A protein surface that mixes small hydrophobic patches, exposed backbone and charges of both signs poses an awkward chemical problem: a binder must cover the nonpolar groups while compensating the polar ones for the water they lose. The site examined here, on bis(5'-nucleosyl)-tetraphosphatase [asymmetrical], was of this kind. All structures and binding outcomes described were computed, not measured.

The target sequence was: MRTKRAAGVLLFREKPTCQFLLMKHPERWDLPKGHQDDGETDVQTALREMWEETGIDPKAVRLDPSFRFVTSYNVTYPEYGDEVFHKTLVIFLGWLQGDAEVNVTEHGGYQWFAWQPPHQFHNPTIDPLLAQVEAYFKAGEIKSCDIN

The starting minibinder, of 77 residues, was: GIAELIEEMEDLVREIIKSLKHYNPSIARELERALKKIEKILESAANKGNLKEQEQRLEDAVYILYQILEQEAEKQQ

Structure prediction before any mutation:
């Protein structure tokens, strides 16, 4: 079975309140994320896809070096017919440095959501990701959000 | 081998954190605690055998720490 790899950023900001960024799709919310290009590491993919989808410069984001969310699942792609790929998705935790604005290029919009766990987006990636972030913040690692 | 590469990356990460102590001692202490947690996770996972994924996790951490070092160094200019 061939593999595919994707990465993205769960991006937080502290001002005006502690919030995280999701991109608006026609019938769902999703993270800024995408497939890895040849020669990229996971973190390079995540920062590039964040920049492409949101316009936020990687230099304006401080990633947390100890947080890593990994999930895997089987997928198919129209350009490959019925072939099944094993896809791995890696999500990093990032903090916006300064007041850069989101500039949507491909999606219908975006929203900054207040950090008020537990969150239920009914999404098999977002929901467990935010649960892992909640546990991570409670452990008092590098940086955390207070509940709003 | 892969185990040797992981050890070399861990040494590099420790040197990055040492440099960060120059620019921002508070953040360097927090990152040192976080790195020790990563190292324990890697040691546990190595006993269960997925050295390739552990290498990628450490490589990502090295990249992120270099970005933090660069950001803190730019504040000196």
């Amino acid at each position: 079975m061939r593999t595919k790899r994707a990465a993205g950023v769960l991006l937080f900001r502290e001002k005006p309140t502690c919030q995280f960024l999701l991109m608006k799709h026609p019938e769902r919310w999703d993270l800024p994320k995408g497939h890895q290009d040849d020669g990229e590491t996971d973190v390079q993919t995540a920062l590039r896809e964040m920049w492409e989808e949101t316009g936020i410069d990687p230099k304006a984001v401080r990633l947390d070096p100890s947080f890593r969310f990994v999930t895997s699942y089987n997928v198919t792609y129209p350009e490959y017919g019925d072939e099944v790929f094993h896809k791995t998705l890696v999500i990093f935790l990032g903090w916006l440095q300064g007041d850069a604005e989101v500039n949507v290029t491909e999606h219908g919009g975006y929203q900054w959501f207040a950090w008020q766990p537990p969150h239920q987006f009914h999404n098999p990636t977002i929901d467990p990701l935010l649960a892992q972030v909640e546990a991570y913040f409670k452990a008092g690692e590098i940086k955390s959000c207070d509940i709003n | 081998g892969i185990a040797e590469l992981i050890e070399e990356m861990e040494d590099l990460v420790r040197e990055i954190i040492k440099s960060l102590k120059h620019y921002n001692p508070s953040i360097a202490r927090e990152l040192e605690r976080a790195l020790k947690k990563i190292e324990k996770i890697l040691e546990s996972a190595a006993n269960k055998g997925n050295l390739k994924e552990q290498e990628q996790r450490l490589e990502d951490a090295v990249y992120i720490l270099y970005q933090i070092l660069e950001q803190e160094a730019e504040k000196q200019q």

Each step was compared with the baseline, the best design up to that point. At the outset, binder helix 3 made most of the contacts, with helix 2 alongside it.

The first step combined E30L, K37E, I38L and K75S, which together seemed inconsequential for predicted binding. Binder residue 37 exchanged its salt bridge with target Glu141 for packing against Ser66, which binder residue 38 no longer reached, while K75S removed a positive charge near target Arg62. The binder shifted, bringing its Leu30 against target Arg62 and its Arg33 into a salt bridge with target Asp64. Gains and losses may have cancelled, and the starting design was retained.

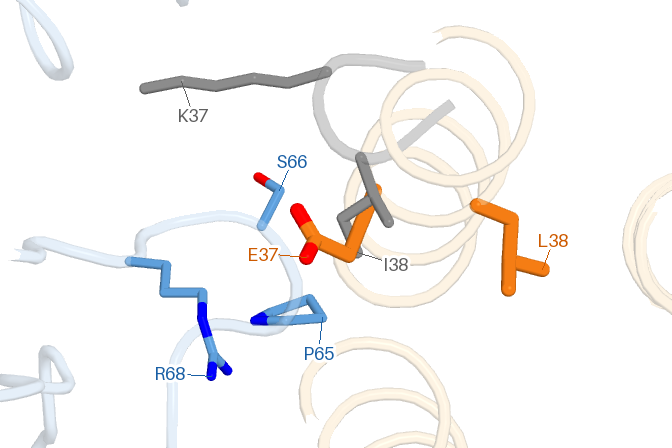
K37E and I38L near target Pro65, Ser66 and Arg68, with the old binder superposed on the new pose (old side chains gray, new ones orange, target residues blue). These views use one predicted model apiece and draw its polar contacts as dashes; only those that persist from model to model count as bonds in the text.

With L12A and Q71R, the binder was predicted to hold the target far less firmly, and both were discarded. Binder Gln71 had hydrogen-bonded to target Arg62 and the Val61 backbone, whereas Leu12, in binder helix 1, had no lasting target contact. The variant could not be placed reliably. Repulsion between arginines or looser packing within the binder could have been responsible.

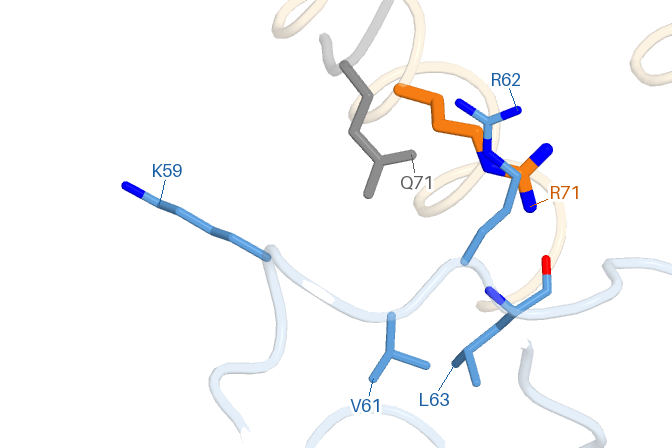
Q71R, superposed on the earlier pose, with target Lys59, Val61, Arg62 and Leu63.

In the E10L and A73E variant, predicted recognition of the target was better, and this design became the baseline. Neither position, in binder helices 1 and 3 respectively, engaged the target steadily before or after, so the contacts did not explain the gain.

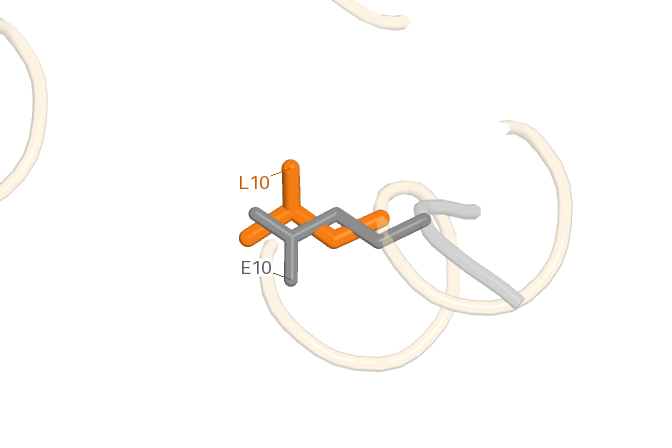
E10L, with no target residue near enough to be drawn.

Once R57Q was introduced into helix 3, the modelled interaction weakened greatly, and the baseline stood. Binder Gln57 still lay against target Arg68 but lacked the hydrogen bond that arginine had made to the target's Ser66 backbone. The shorter side chain probably could not serve both partners at once.

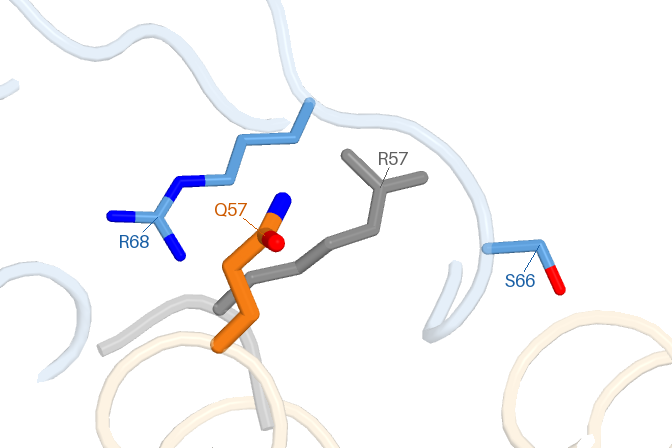
R57Q beside target Ser66 and Arg68.

For I38E, the computed verdict was that binding held steady. Ile38, in binder helix 2, had rested against target Ser66, and glutamate made no persistent contact in its place. That packing apparently contributed little, although isoleucine was kept.

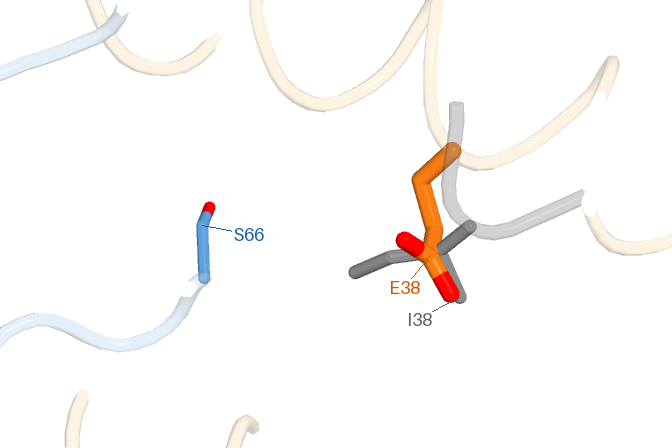
I38E beside target Ser66.

Carrying A61I, Y63V, Q67M and I68W, the binder was improved in predicted binding, and all four helix 3 substitutions entered the baseline. Binder Ile61 packed against target Pro65, which alanine had only grazed, and Met67 found new nonpolar contacts with target Leu47 and Pro58. Binder Val63 preserved the contact with target Val43. Binder Trp68 still covered target Arg62 and Pro65 and added packing and a backbone hydrogen bond at Leu63. Nearby, binder Asp60 gained hydrogen bonds to target Thr41 and the Asp42 backbone. Fuller hydrophobic coverage plausibly helped, but no single substitution could be credited.

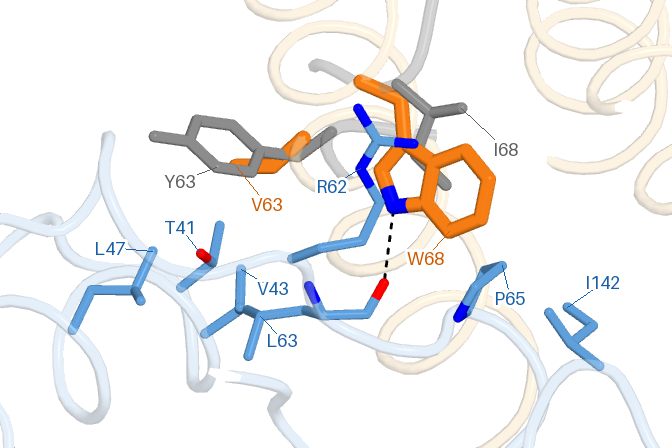
I68W and Y63V among target residues including Val43, Leu47, Arg62, Leu63 and Pro65.

Placed in this baseline, K21E and Q56S appeared to make little difference to predicted binding, and neither was adopted. Binder residue 21 stayed out of the interface. Binder Ser56 hydrogen-bonded to target Asp42 and Arg68, where glutamine had only brushed Arg5 and Arg68, while binder Met67 lost target Pro58. The new bonds may merely have replaced bonds to water.

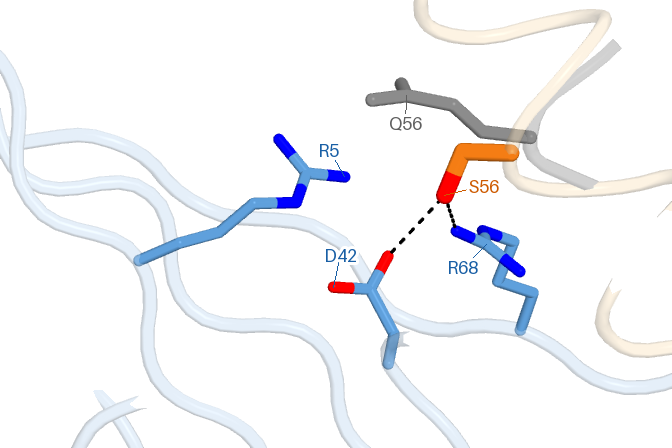
Q56S with target Arg5, Asp42 and Arg68.

With I17D, the modelled binder held the target much less firmly, so isoleucine stayed. Neither side chain at this helix 1 position had a stable target contact, yet binder Leu31 left target Pro65, binder Lys37 lost its salt bridge to target Glu141, and binder Arg57 lost its bond to the target's Ser66 backbone. Exchanging a hydrophobic residue for a charge probably disturbed the packing that positioned the binding helices.

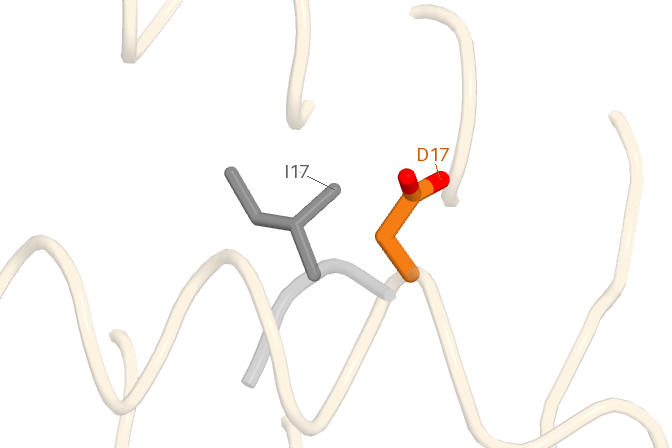
I17D, with the old binder superposed on the new pose and no target residue close enough to show.

In the variant bearing R57E, E59K, D60F and Q71M, computed recognition was far poorer, and the set was rejected. No dependable pose emerged, leaving only the former contacts as a guide. Binder Asp60 had formed a salt bridge with target Arg68 and hydrogen bonds to Thr41 and the backbones of Asp42 and Val43, none of which a phenyl ring could supply. The backbone bonds made by binder Arg57 and Gln71 were presumably forfeited too, whereas binder Glu59 had been marginal.

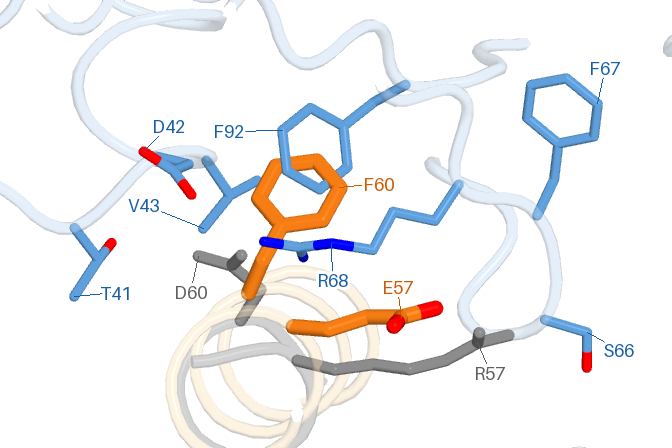
D60F and R57E, superposed on the earlier pose, with target residues including Thr41, Asp42, Val43, Ser66 and Arg68.

Once Q56E, D60Q, W68L and K75Q were introduced, the predicted interaction weakened sharply, and the baseline was unchanged. The binder's placement was again uncertain. Neutral glutamine at binder position 60 could not retain the salt bridge to target Arg68, and leucine at position 68 lacked the indole donor suited to the target's Leu63 backbone. Either loss may have mattered, but neither was isolated.

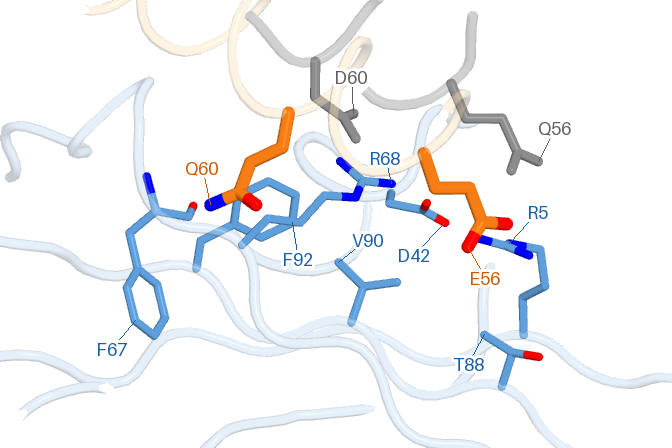
D60Q and Q56E, overlaid on the earlier pose, with target residues including Arg5, Asp42, Arg68 and Phe92.

The computed verdict on E53K with R57Q was that binding worsened, and the pair was dropped. Binder Lys53 gave up glutamate's salt bridge to target Arg68, and binder Gln57 again missed the target's Ser66 backbone. Binder Asp60 also lost its bond to target Thr41, while binder Arg33 gained one to the target's Glu141 backbone. The penalty was milder than for R57Q alone, though against a different baseline, so the cost of E53K itself remained unclear.

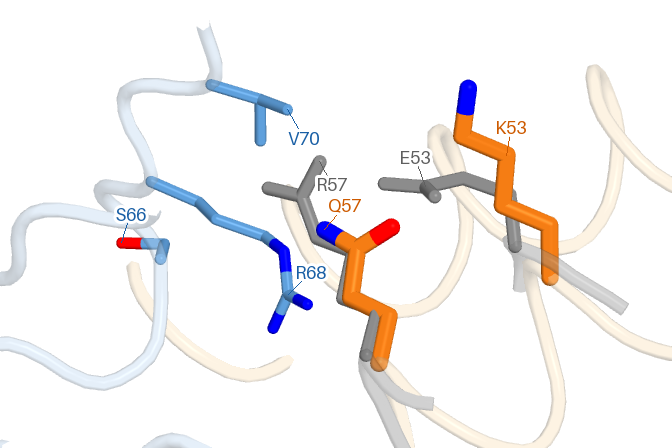
R57Q and E53K with target Ser66, Arg68 and Val70.

Carrying E30D, A34G, I61M and E72R, the binder was severely impaired in predicted binding and was set aside. Binder Asp30 took up packing against target Ile142 as Gly34 relinquished it, and binder Met61 still met target Pro65. However, E72R abolished a salt bridge with target Arg62, and binder Asp60 lost its hydrogen bonds to target Thr41, Asp42 and Val43. These polar losses, perhaps compounded by a helix-loosening glycine, offered a plausible explanation.

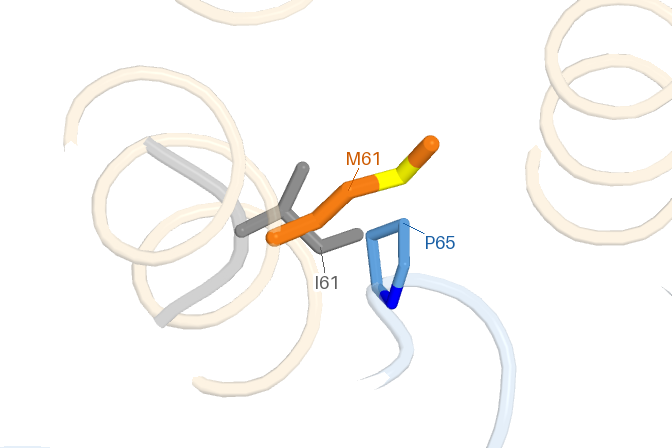
I61M beside target Pro65.

The next step, L65F, seemed favorable to binding in the prediction and gave a new baseline. Like leucine, binder Phe65 packed against target Pro65, and an aromatic face may have suited the proline ring better. The surroundings also adjusted: binder Ile38 reached target Pro65 as binder Ile61 withdrew, binder Asp60 packed against target Asp42, and binder Met67 left target Pro58.

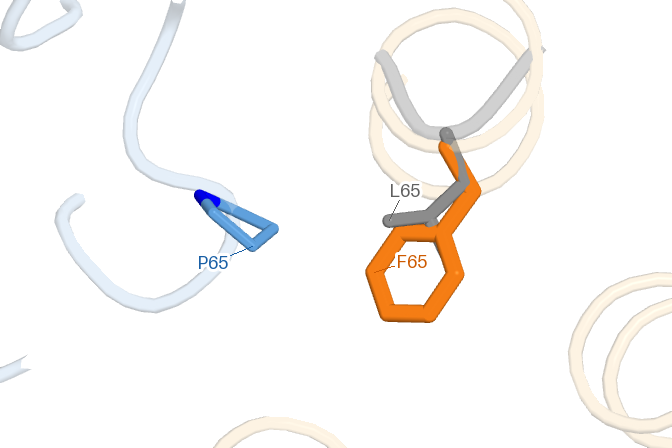
L65F beside target Pro65.

With I38V and E72R, the binder was expected to hold the target far less firmly, and neither was kept. The smaller binder Val38 only skimmed target Pro65 and Ser66. Binder residue 72 again lost its salt bridge to target Arg62, and a new one from binder Glu30 evidently did not rescue the design. Two large declines involving E72R cast suspicion on the charge reversal, although it was never tested alone.

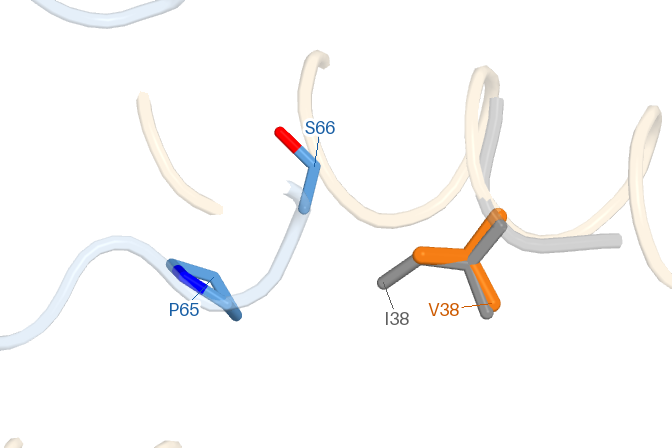
I38V with target Pro65 and Ser66.

In the R57D, F65Y, W68E and E72D variant, modelled recognition was much poorer, and the baseline was retained. No pose was trustworthy enough to interpret. Acidic residues at binder positions 57 and 68 would presumably have removed the bonds to the target's Ser66 and Leu63 backbones, along with tryptophan's broad packing surface. The effects of the two more conservative substitutions could not be separated out.

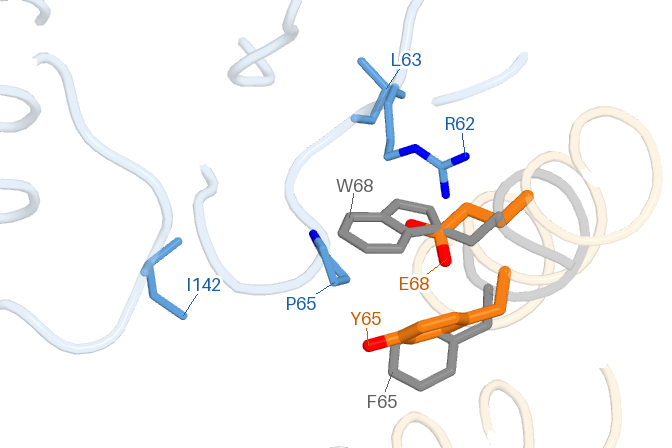
W68E and F65Y, superposed on the earlier pose, with target Arg62, Leu63, Pro65 and Ile142.

Once A34V was introduced into helix 2, the predicted interaction persisted essentially unaltered, and alanine was kept. Binder Val34 packed against target Pro65, which alanine had scarcely reached, but binder Ile38 lost its hold on the same ring. One nonpolar contact had apparently replaced another.

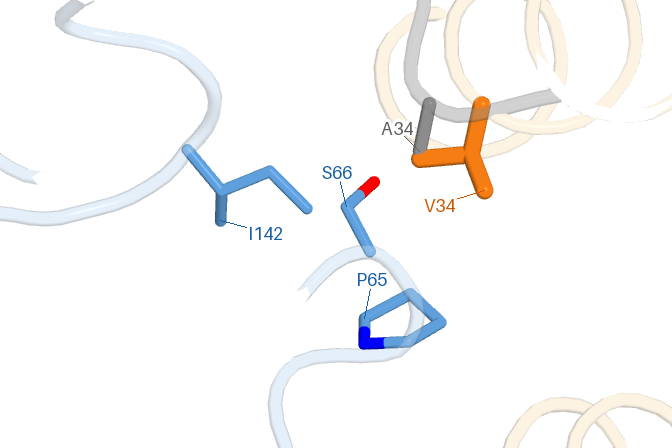
A34V with target Pro65, Ser66 and Ile142.

The best design overall was the baseline established by L65F, which also carried E10L, A61I, Y63V, Q67M, I68W and A73E. It was predicted to bind far better than the starting design, and its interface was modelled with confidence.

Its sequence was: GIAELIEEMLDLVREIIKSLKHYNPSIARELERALKKIEKILESAANKGNLKEQEQRLEDIVVIFYMWLEQEEEKQQ

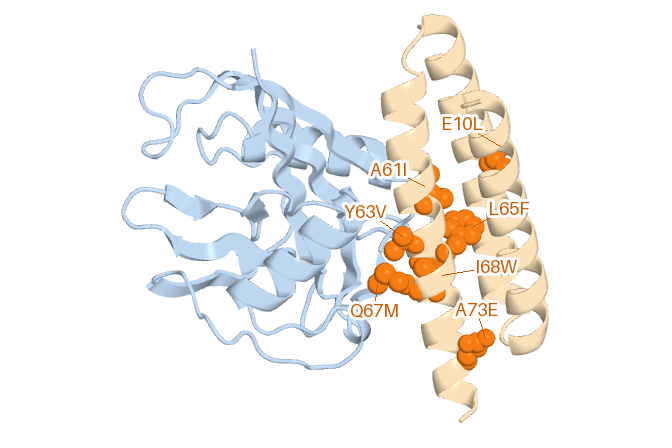
The final complex, with the target pale blue, the binder pale orange and side chains differing from the start as orange spheres.

The predictions favored a binder whose helix 3 combined nonpolar packing with well-placed polar anchors. Hydrophobic side chains at binder positions 63, 64 and 67 covered target Val43, Leu47, Leu63 and Phe92, while aromatic residues at 65 and 68 met target Pro65, the tryptophan also bonding to the Leu63 backbone. The best-supported anchor was binder Arg57, a long donor to the target's Ser66 backbone. Evidence from combined substitutions also favored binder Asp60 for target Arg68 and the Thr41 to Val43 segment, binder Gln71 for the target's Val61 backbone, and binder Glu72 for target Arg62. Helix 2 and binder position 56 tolerated several changes without benefit. The predictions argued against shortening binder Arg57 or putting an acid in place of its Ile17 and, less directly, against removing the carboxylate at binder position 60 or presenting arginine to target Arg62 from positions 71 and 72.